The target is the helix-hairpin-helix DNA-binding motif class 1 domain-containing protein from Bacteria division TA06.

Target sequence: MVGVRQGRGAAGSIRPAETSNEVEEGECVDINEASEGQLEKLPGIGPVIASRIIAYRDEVGPFSSPDDLLRIRGIGPETLGRIRPHVRCGAREGIE

Starting binder sequence: MSERLRRELTREIYAEARYIVYNMPAEELPPEGASDSAVRRRFAVDIYRMLMAIDSMLTEREYVEFAGIIIDAFIREYRRRMAQ

In silico complex, binder last:
């Protein structure tokens, strides 16, 4: 119970309880908005597969889930598993 | 491909998805209420294997189409099983 008061100055002002001061945001590529170049940065995604992703969203429509990437020839379950942590779709259109 | 072949493939896809889903042990299925995305994840390997079985007969456009049909089949058969 002692020693936790604020001392003088700023010593006691920062409680390590869970600050919101720094929020770590994972870097995610929005596959419905990303450029071909941004898509090519994803593991396992080269120029051909990136162009297929672009063609899908232009000709079919937006992906409703990253799991829909299985619809792209060249993306199998293993590749999908590697890229899934780095992508998102849908819900992010209204948020930067 | 011809409309007749398309219908036949679609029928076989649904039959195969049904077989896989209904023979999966209950504890390996997504929990009741799982999202379509979770169902797709659970069956991703099966979906891909079925796609690969017909890949050589598909154009680029047909590949996208039949991938959707296979995915839809697994979701539908999963929902049917969970509803019984």
């Amino acid at each position: 119970m002692v020693g936790v008061r604020q001392g003088r100055g700023a010593a006691g002002s920062i409680r390590p309880a869970e600050t919101s001061n720094e929020v770590e945001e994972g870097e995610c590529v929005d596959i419905n908005e990303a450029s071909e170049g941004q898509l090519e940065k994803l593991p396992g995604i080269g120029p051909v597969i990136a162009s297929r992703i672009i063609a899908y969203r232009d000709e079919v429509g937006p992906f409703s889930s990253p799991d829909d990437l299985l619809r792209i020839r060249g993306i199998g379950p293993e590749t999908l598993g590697r890229i899934r942590p780095h992508v998102r779709c849908g819900a992010r259109e209204g948020i930067e | 491909m011809s409309e007749r072949l398309r219908r036949e493939l679609t029928r076989e896809i649904y039959a195969e998805a049904r077989y896989i889903v209904y023979n999966m042990p209950a504890e390996e299925l997504p929990p009741e209420g799982a999202s379509d995305s979770a169902v797709r994840r659970r069956f991703a390997v099966d979906i891909y294997r079925m796609l690969m079985a017909i890949d050589s007969m598909l154009t680029e456009r047909e590949y996208v189409e039949f991938a959707g049909i296979i995915i839809d089949a697994f979701i539908r058969e999963y929902r049917r099983r969970m509803a019984q």

Every structure and binding outcome here is a prediction, with no experimental measurement behind it.

The first variant is Y48->R + E60->D. The binder's Y48, in helix 2, rests on target G76 and P77, while its loop residue E60 forms salt bridges with target R52 and R73. The pair is expected to weaken binding greatly, and the starting design remains the running best. No reliable complex emerges, so the loss of a ring cannot be separated from the shortening of an acid.

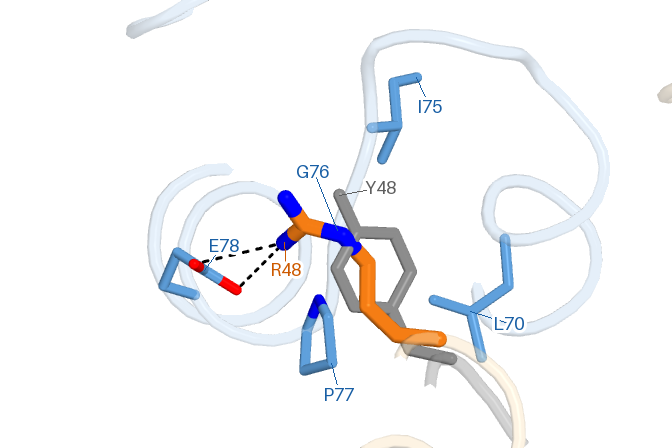
Y48->R near target L70, G76 and P77, with the old side chain gray, the new one orange and target residues blue. In every panel, a dashed line is a polar contact in that particular model; the text follows the consensus of the predictions, so the two can differ.

A44->F + I47->P changes two helix 2 residues: A44 grazes target L70 and P77, and I47 packs against L70. The predicted interaction suffers, and the pair is dropped. F44 reaches target L70, G76, P77 and L80, and the binder's Y48 picks up L70, but P47 hardly meets it. A proline in mid-helix may cost more than the new ring gains.

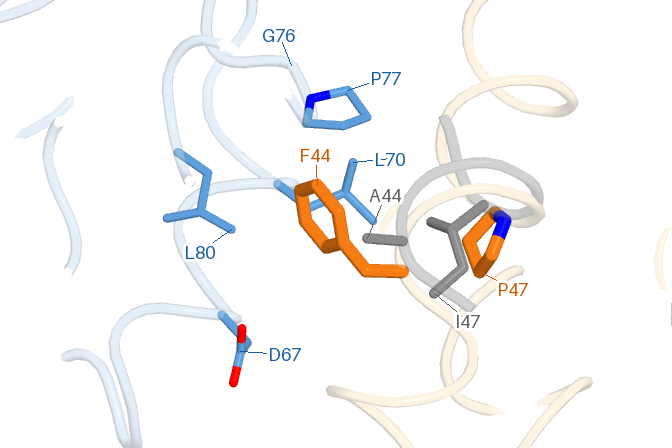
A44->F + I47->P beside target L70, G76, P77 and L80.

E77->Y replaces a glutamate in the binder's helix 3 that has no lasting contact with the target. It leaves the design a stronger binder in the prediction and becomes the running best. The tyrosine makes no lasting contact either, so the interface does not explain the gain.

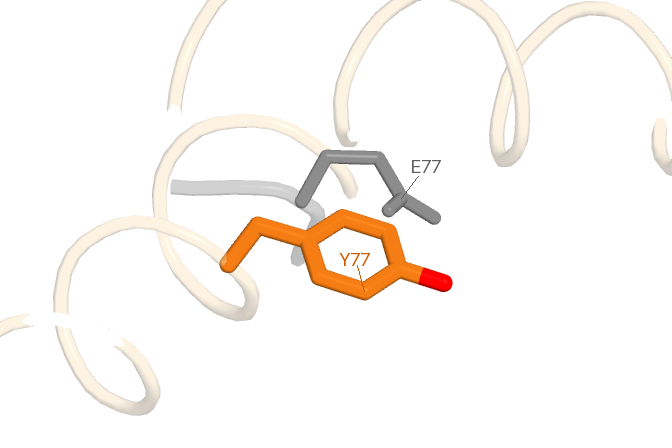
E77->Y on the binder, with no target residue close enough to draw.

I47->V + Y48->I alters the side chains lying on target L70 and on G76 and P77, respectively. This seems to hurt predicted binding badly and is not kept. The model cannot place the binder with confidence. Both replacements are smaller and beta-branched, so being hydrophobic may not be enough to cover this patch.

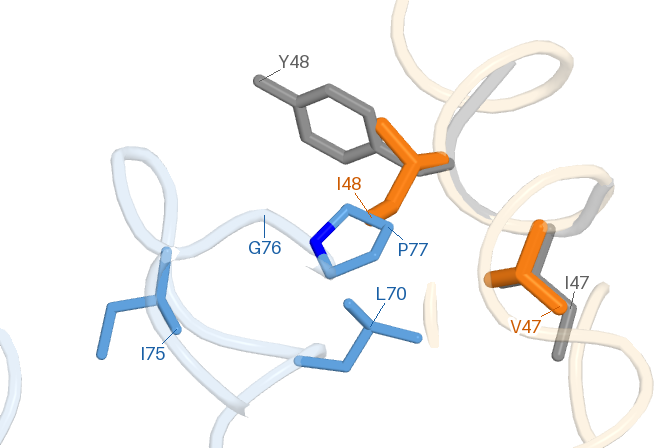
I47->V + Y48->I laid onto the earlier design's pose, near target L70, G76 and P77.

Y48->K changes only the ring over target G76 and P77. It is expected to weaken binding sharply, so the tyrosine stays. K48 hydrogen-bonds to the backbone of target L70, I72 and I75 and packs on L70, G76 and P77, while the binder's A44 takes over from I47 against L70. Those bonds apparently cannot pay for burying a charge and losing a flat ring, which suits the exposed backbone of a glycine and the face of a proline.

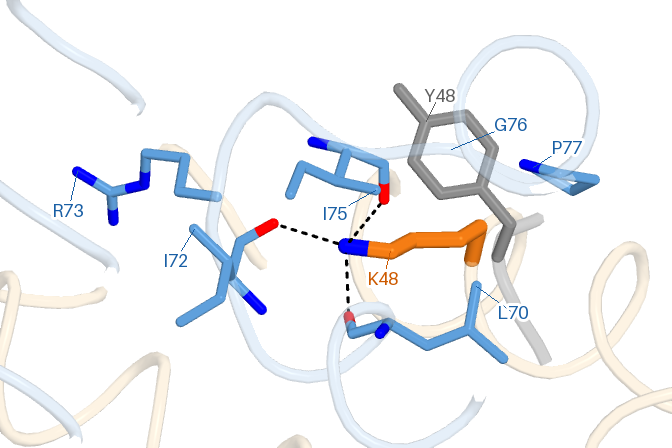
Y48->K among target L70, I72, I75, G76 and P77.

S37->N swaps a helix 2 serine that hydrogen-bonds to target S65. The modelled interaction is essentially unaffected, and the running best is unchanged. Asparagine bonds to S65 too, so either small polar group seems to serve.

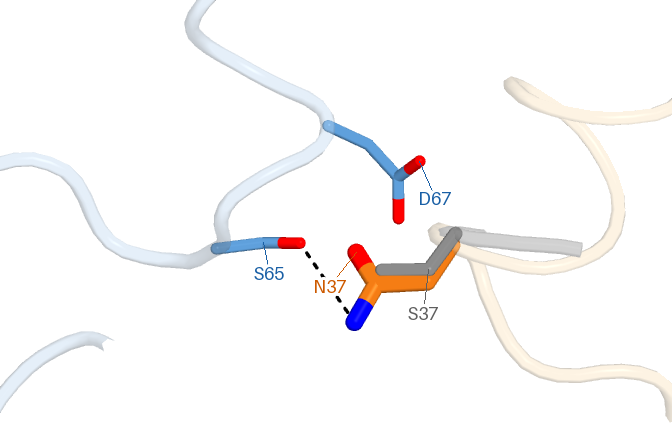
S37->N next to target S65 and D67.

D55->T replaces a helix 2 aspartate that holds target R73 by a salt bridge and a backbone hydrogen bond. It leaves a much weaker predicted binder and is discarded. T55 only brushes R73, and although the binder's T59 gains a backbone hydrogen bond to that arginine, its Y63 loses target I72. The acid probably anchors R73 in a way a neutral hydroxyl cannot.

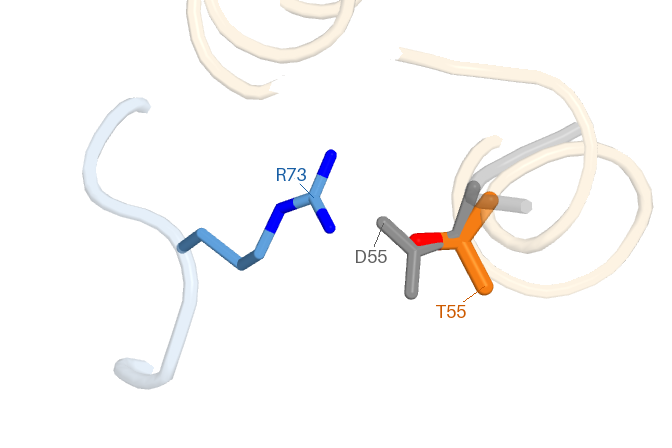
D55->T facing target R73.

R40->H takes out a helix 2 arginine that is salt-bridged to target D68. It seems to help predicted binding and joins E77->Y in the running best. H40 gives up the bridge and packs against target D67. An exposed ion pair is often worth little, and a more compact, largely neutral side chain may simply fit better here.

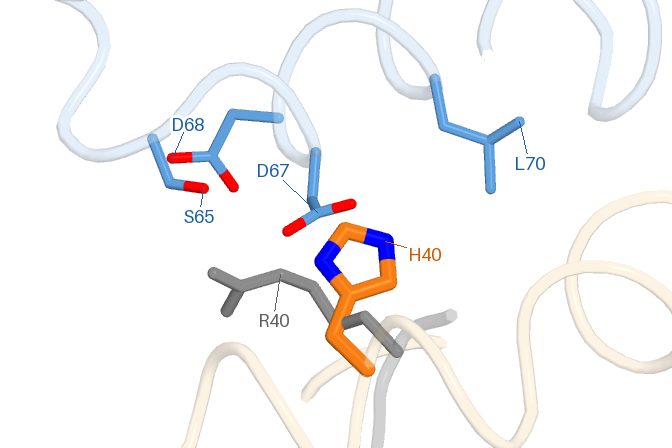
R40->H beside target D67 and D68.

T59->S trims a binder loop residue that just skims target R73. It is expected to leave binding about as it is and is not adopted. Serine skims R73 in the same way, suggesting that the methyl group contributes little.

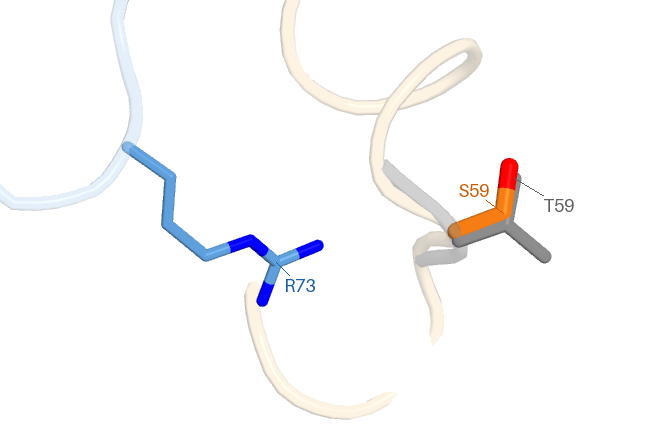
T59->S near target R73.

V64->I enlarges the helix 3 residue that sits against target Y56. The computed interaction is much the same, so valine is retained. Isoleucine also sits on Y56, and the extra carbon apparently finds nothing useful to fill.

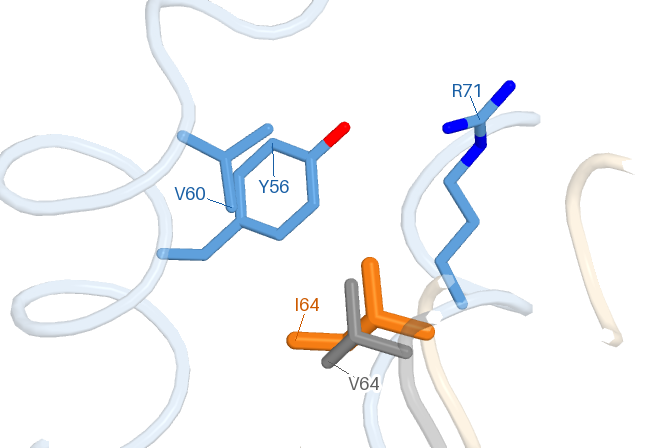
V64->I against target Y56.

V45->S + L51->M changes helix 2 where V45 packs on target P77 and L51 lightly touches target L70. The result is a weaker predicted binder, which is set aside. S45 scarcely reaches P77, M51 has no persistent contact, and the binder's Y48 loses a contact it has with L70 in the running best. Thinner nonpolar cover is the likely cause, though either mutation could be responsible.

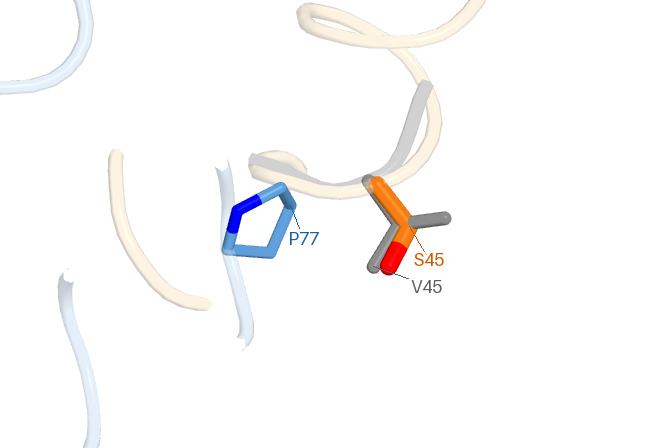
V45->S next to target P77.

H40->D + L58->A involves the histidine on target D67 and a loop leucine with a backbone hydrogen bond to target R73. It appears to hurt predicted binding severely and is rejected. No dependable pose is found. An aspartate beside target D67 and D68 would plausibly be repelled, and losing the leucine may also loosen the binder's loop.

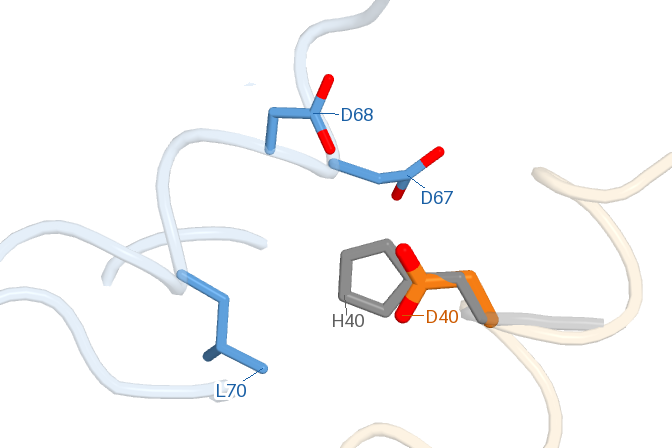
H40->D laid onto the earlier design's pose, near target D67 and D68.

S37->I + R41->K alters S37, now only just touching target S65 and D67, and helix 2's R41, which forms a salt bridge with D67 close to target R84. Binding is expected to weaken greatly, and the running best stands. I37 packs on S65, while K41 still lies against D67 but loses the bridge and remains near the like charge of R84. Lysine may lack the reach and geometry of arginine, although a greasy residue at polar S65 could share the blame.

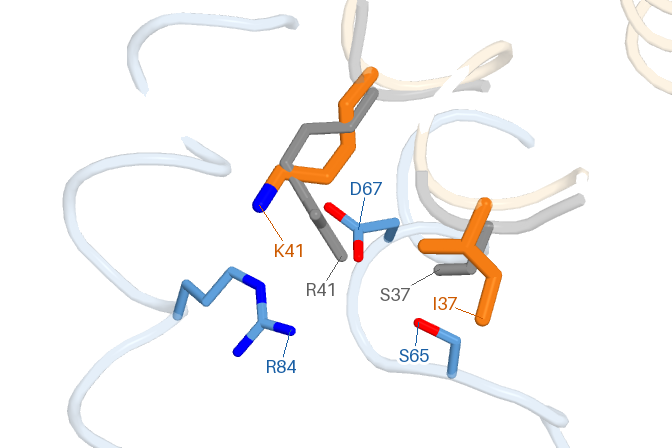
S37->I + R41->K beside target S65, D67 and R84.

H40->I + V64->P changes the residues packed on target D67 and Y56, respectively. The predicted interaction benefits greatly, and both mutations enter the running best. I40 and P64 keep the same partners, while the binder's A44 settles onto target P77 and its Y48 leaves L70. Isoleucine may pack more snugly, and proline may be accommodated near the start of helix 3 while facing the tyrosine ring. These modest contact changes hardly explain so large a gain, and neither mutation can be credited alone.

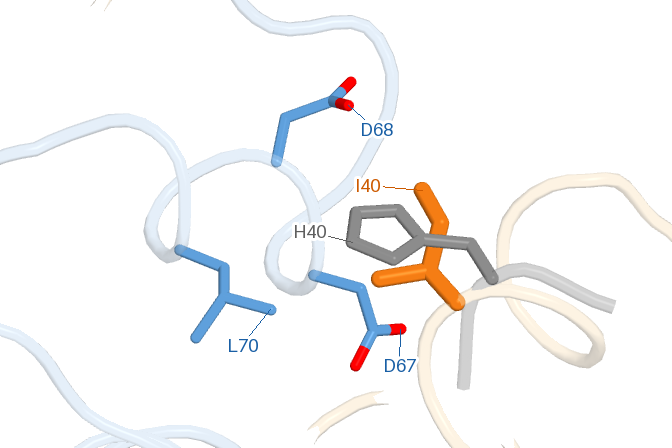
H40->I beside target D67, D68 and L70.

R41->N + I71->D replaces the arginine bridging to target D67 and a helix 3 isoleucine lying along target R71. It leaves a far weaker predicted binder and is not carried forward. There is no trustworthy pose to inspect. Asparagine cannot form the salt bridge, and aspartate, though opposite in charge to R71, gives up nonpolar packing; either could matter.

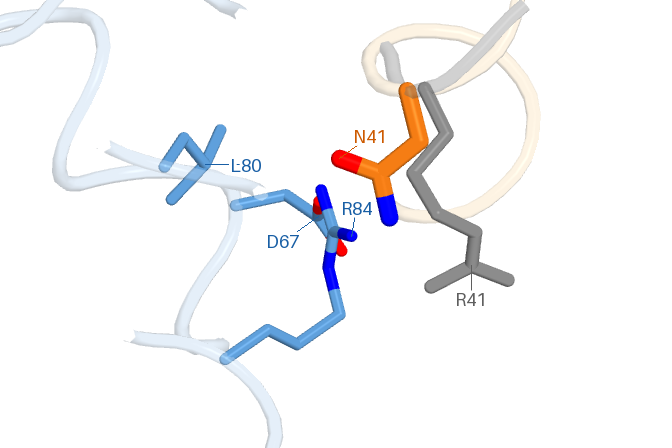
R41->N laid onto the earlier design's pose, near target D67 and R84.

L58->F + R61->G changes the loop leucine with its backbone bond to target R73 and a helix 3 arginine that brushes target E59. This seems to hurt predicted binding, and the pair is dropped. F58 keeps the backbone bond and the binder's S37 regains its bond to target S65, but G61 has no steady partner and the binder's Y63 slips off target R71. A flexible glycine or a bulkier loop residue may unsettle the start of helix 3.

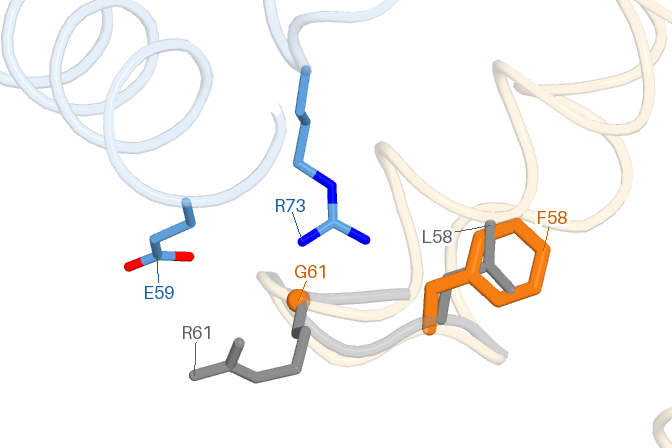
L58->F + R61->G near target E59 and R73.

Y48->K + L51->K replaces the ring on target G76 and P77 and the leucine at the edge of target L70. It is expected to weaken binding drastically and is discarded. The binder has no well-defined placement, which fits the earlier result for Y48->K alone and suggests again that this nonpolar patch disfavors positive charge.

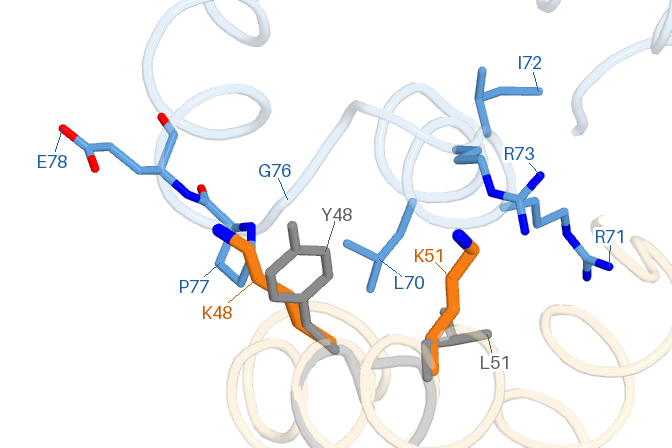
Y48->K + L51->K laid onto the earlier design's pose, near target L70, G76 and P77.

E60->D shortens the loop acid that bridges to target R52 and R73. The predicted interaction is about the same, and the running best keeps glutamate. D60 holds R73 but lets go of R52, so that bridge looks dispensable. This also points to Y48->R as the trouble in the first variant, although the background has since changed.

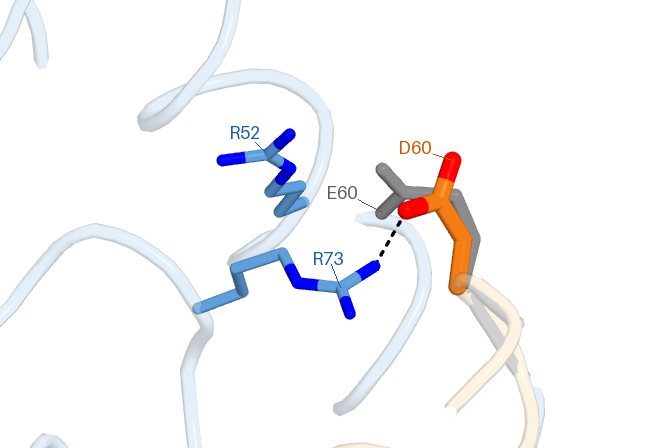
E60->D beside target R52 and R73.

The best design overall carries R40->I + V64->P + E77->Y. It is predicted to bind far better than the starting design, with a confidently modelled interface.

Final binder sequence: MSERLRRELTREIYAEARYIVYNMPAEELPPEGASDSAVIRRFAVDIYRMLMAIDSMLTEREYPEFAGIIIDAFIRYYRRRMAQ

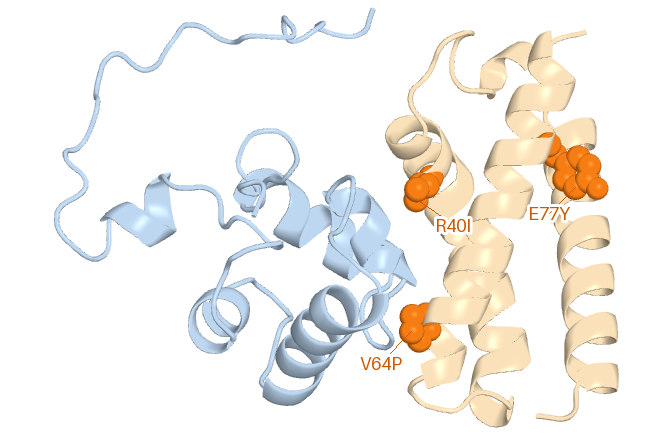
The final complex, with the target pale blue, the binder pale orange and the side chains that differ from the start as orange spheres.

The predictions favor a binder that covers the target's L70, G76 and P77 patch with nonpolar side chains: tyrosine at binder position 48, supported by A44, V45 and I47. Target R73 wants an acid at binder position 55, with the L58 backbone bond and either acid at 60 alongside. Target D67 is best served by arginine at 41 and an uncharged packing residue at 40. On helix 3, the favored design lays Y63, A67 and I71 against target R71 and P64 against target Y56, and it carries Y77, whose benefit is unexplained. Conservative swaps at binder positions 37, 59 and 64 make little predicted difference.

The clearest things to avoid are a positive charge at binder position 48 and loss of the acid at 55. On the weaker evidence of paired mutations, the predictions also disfavor smaller side chains over the nonpolar patch, proline at 47, an acid at 40 or 71, glycine at 61 and replacement of R41.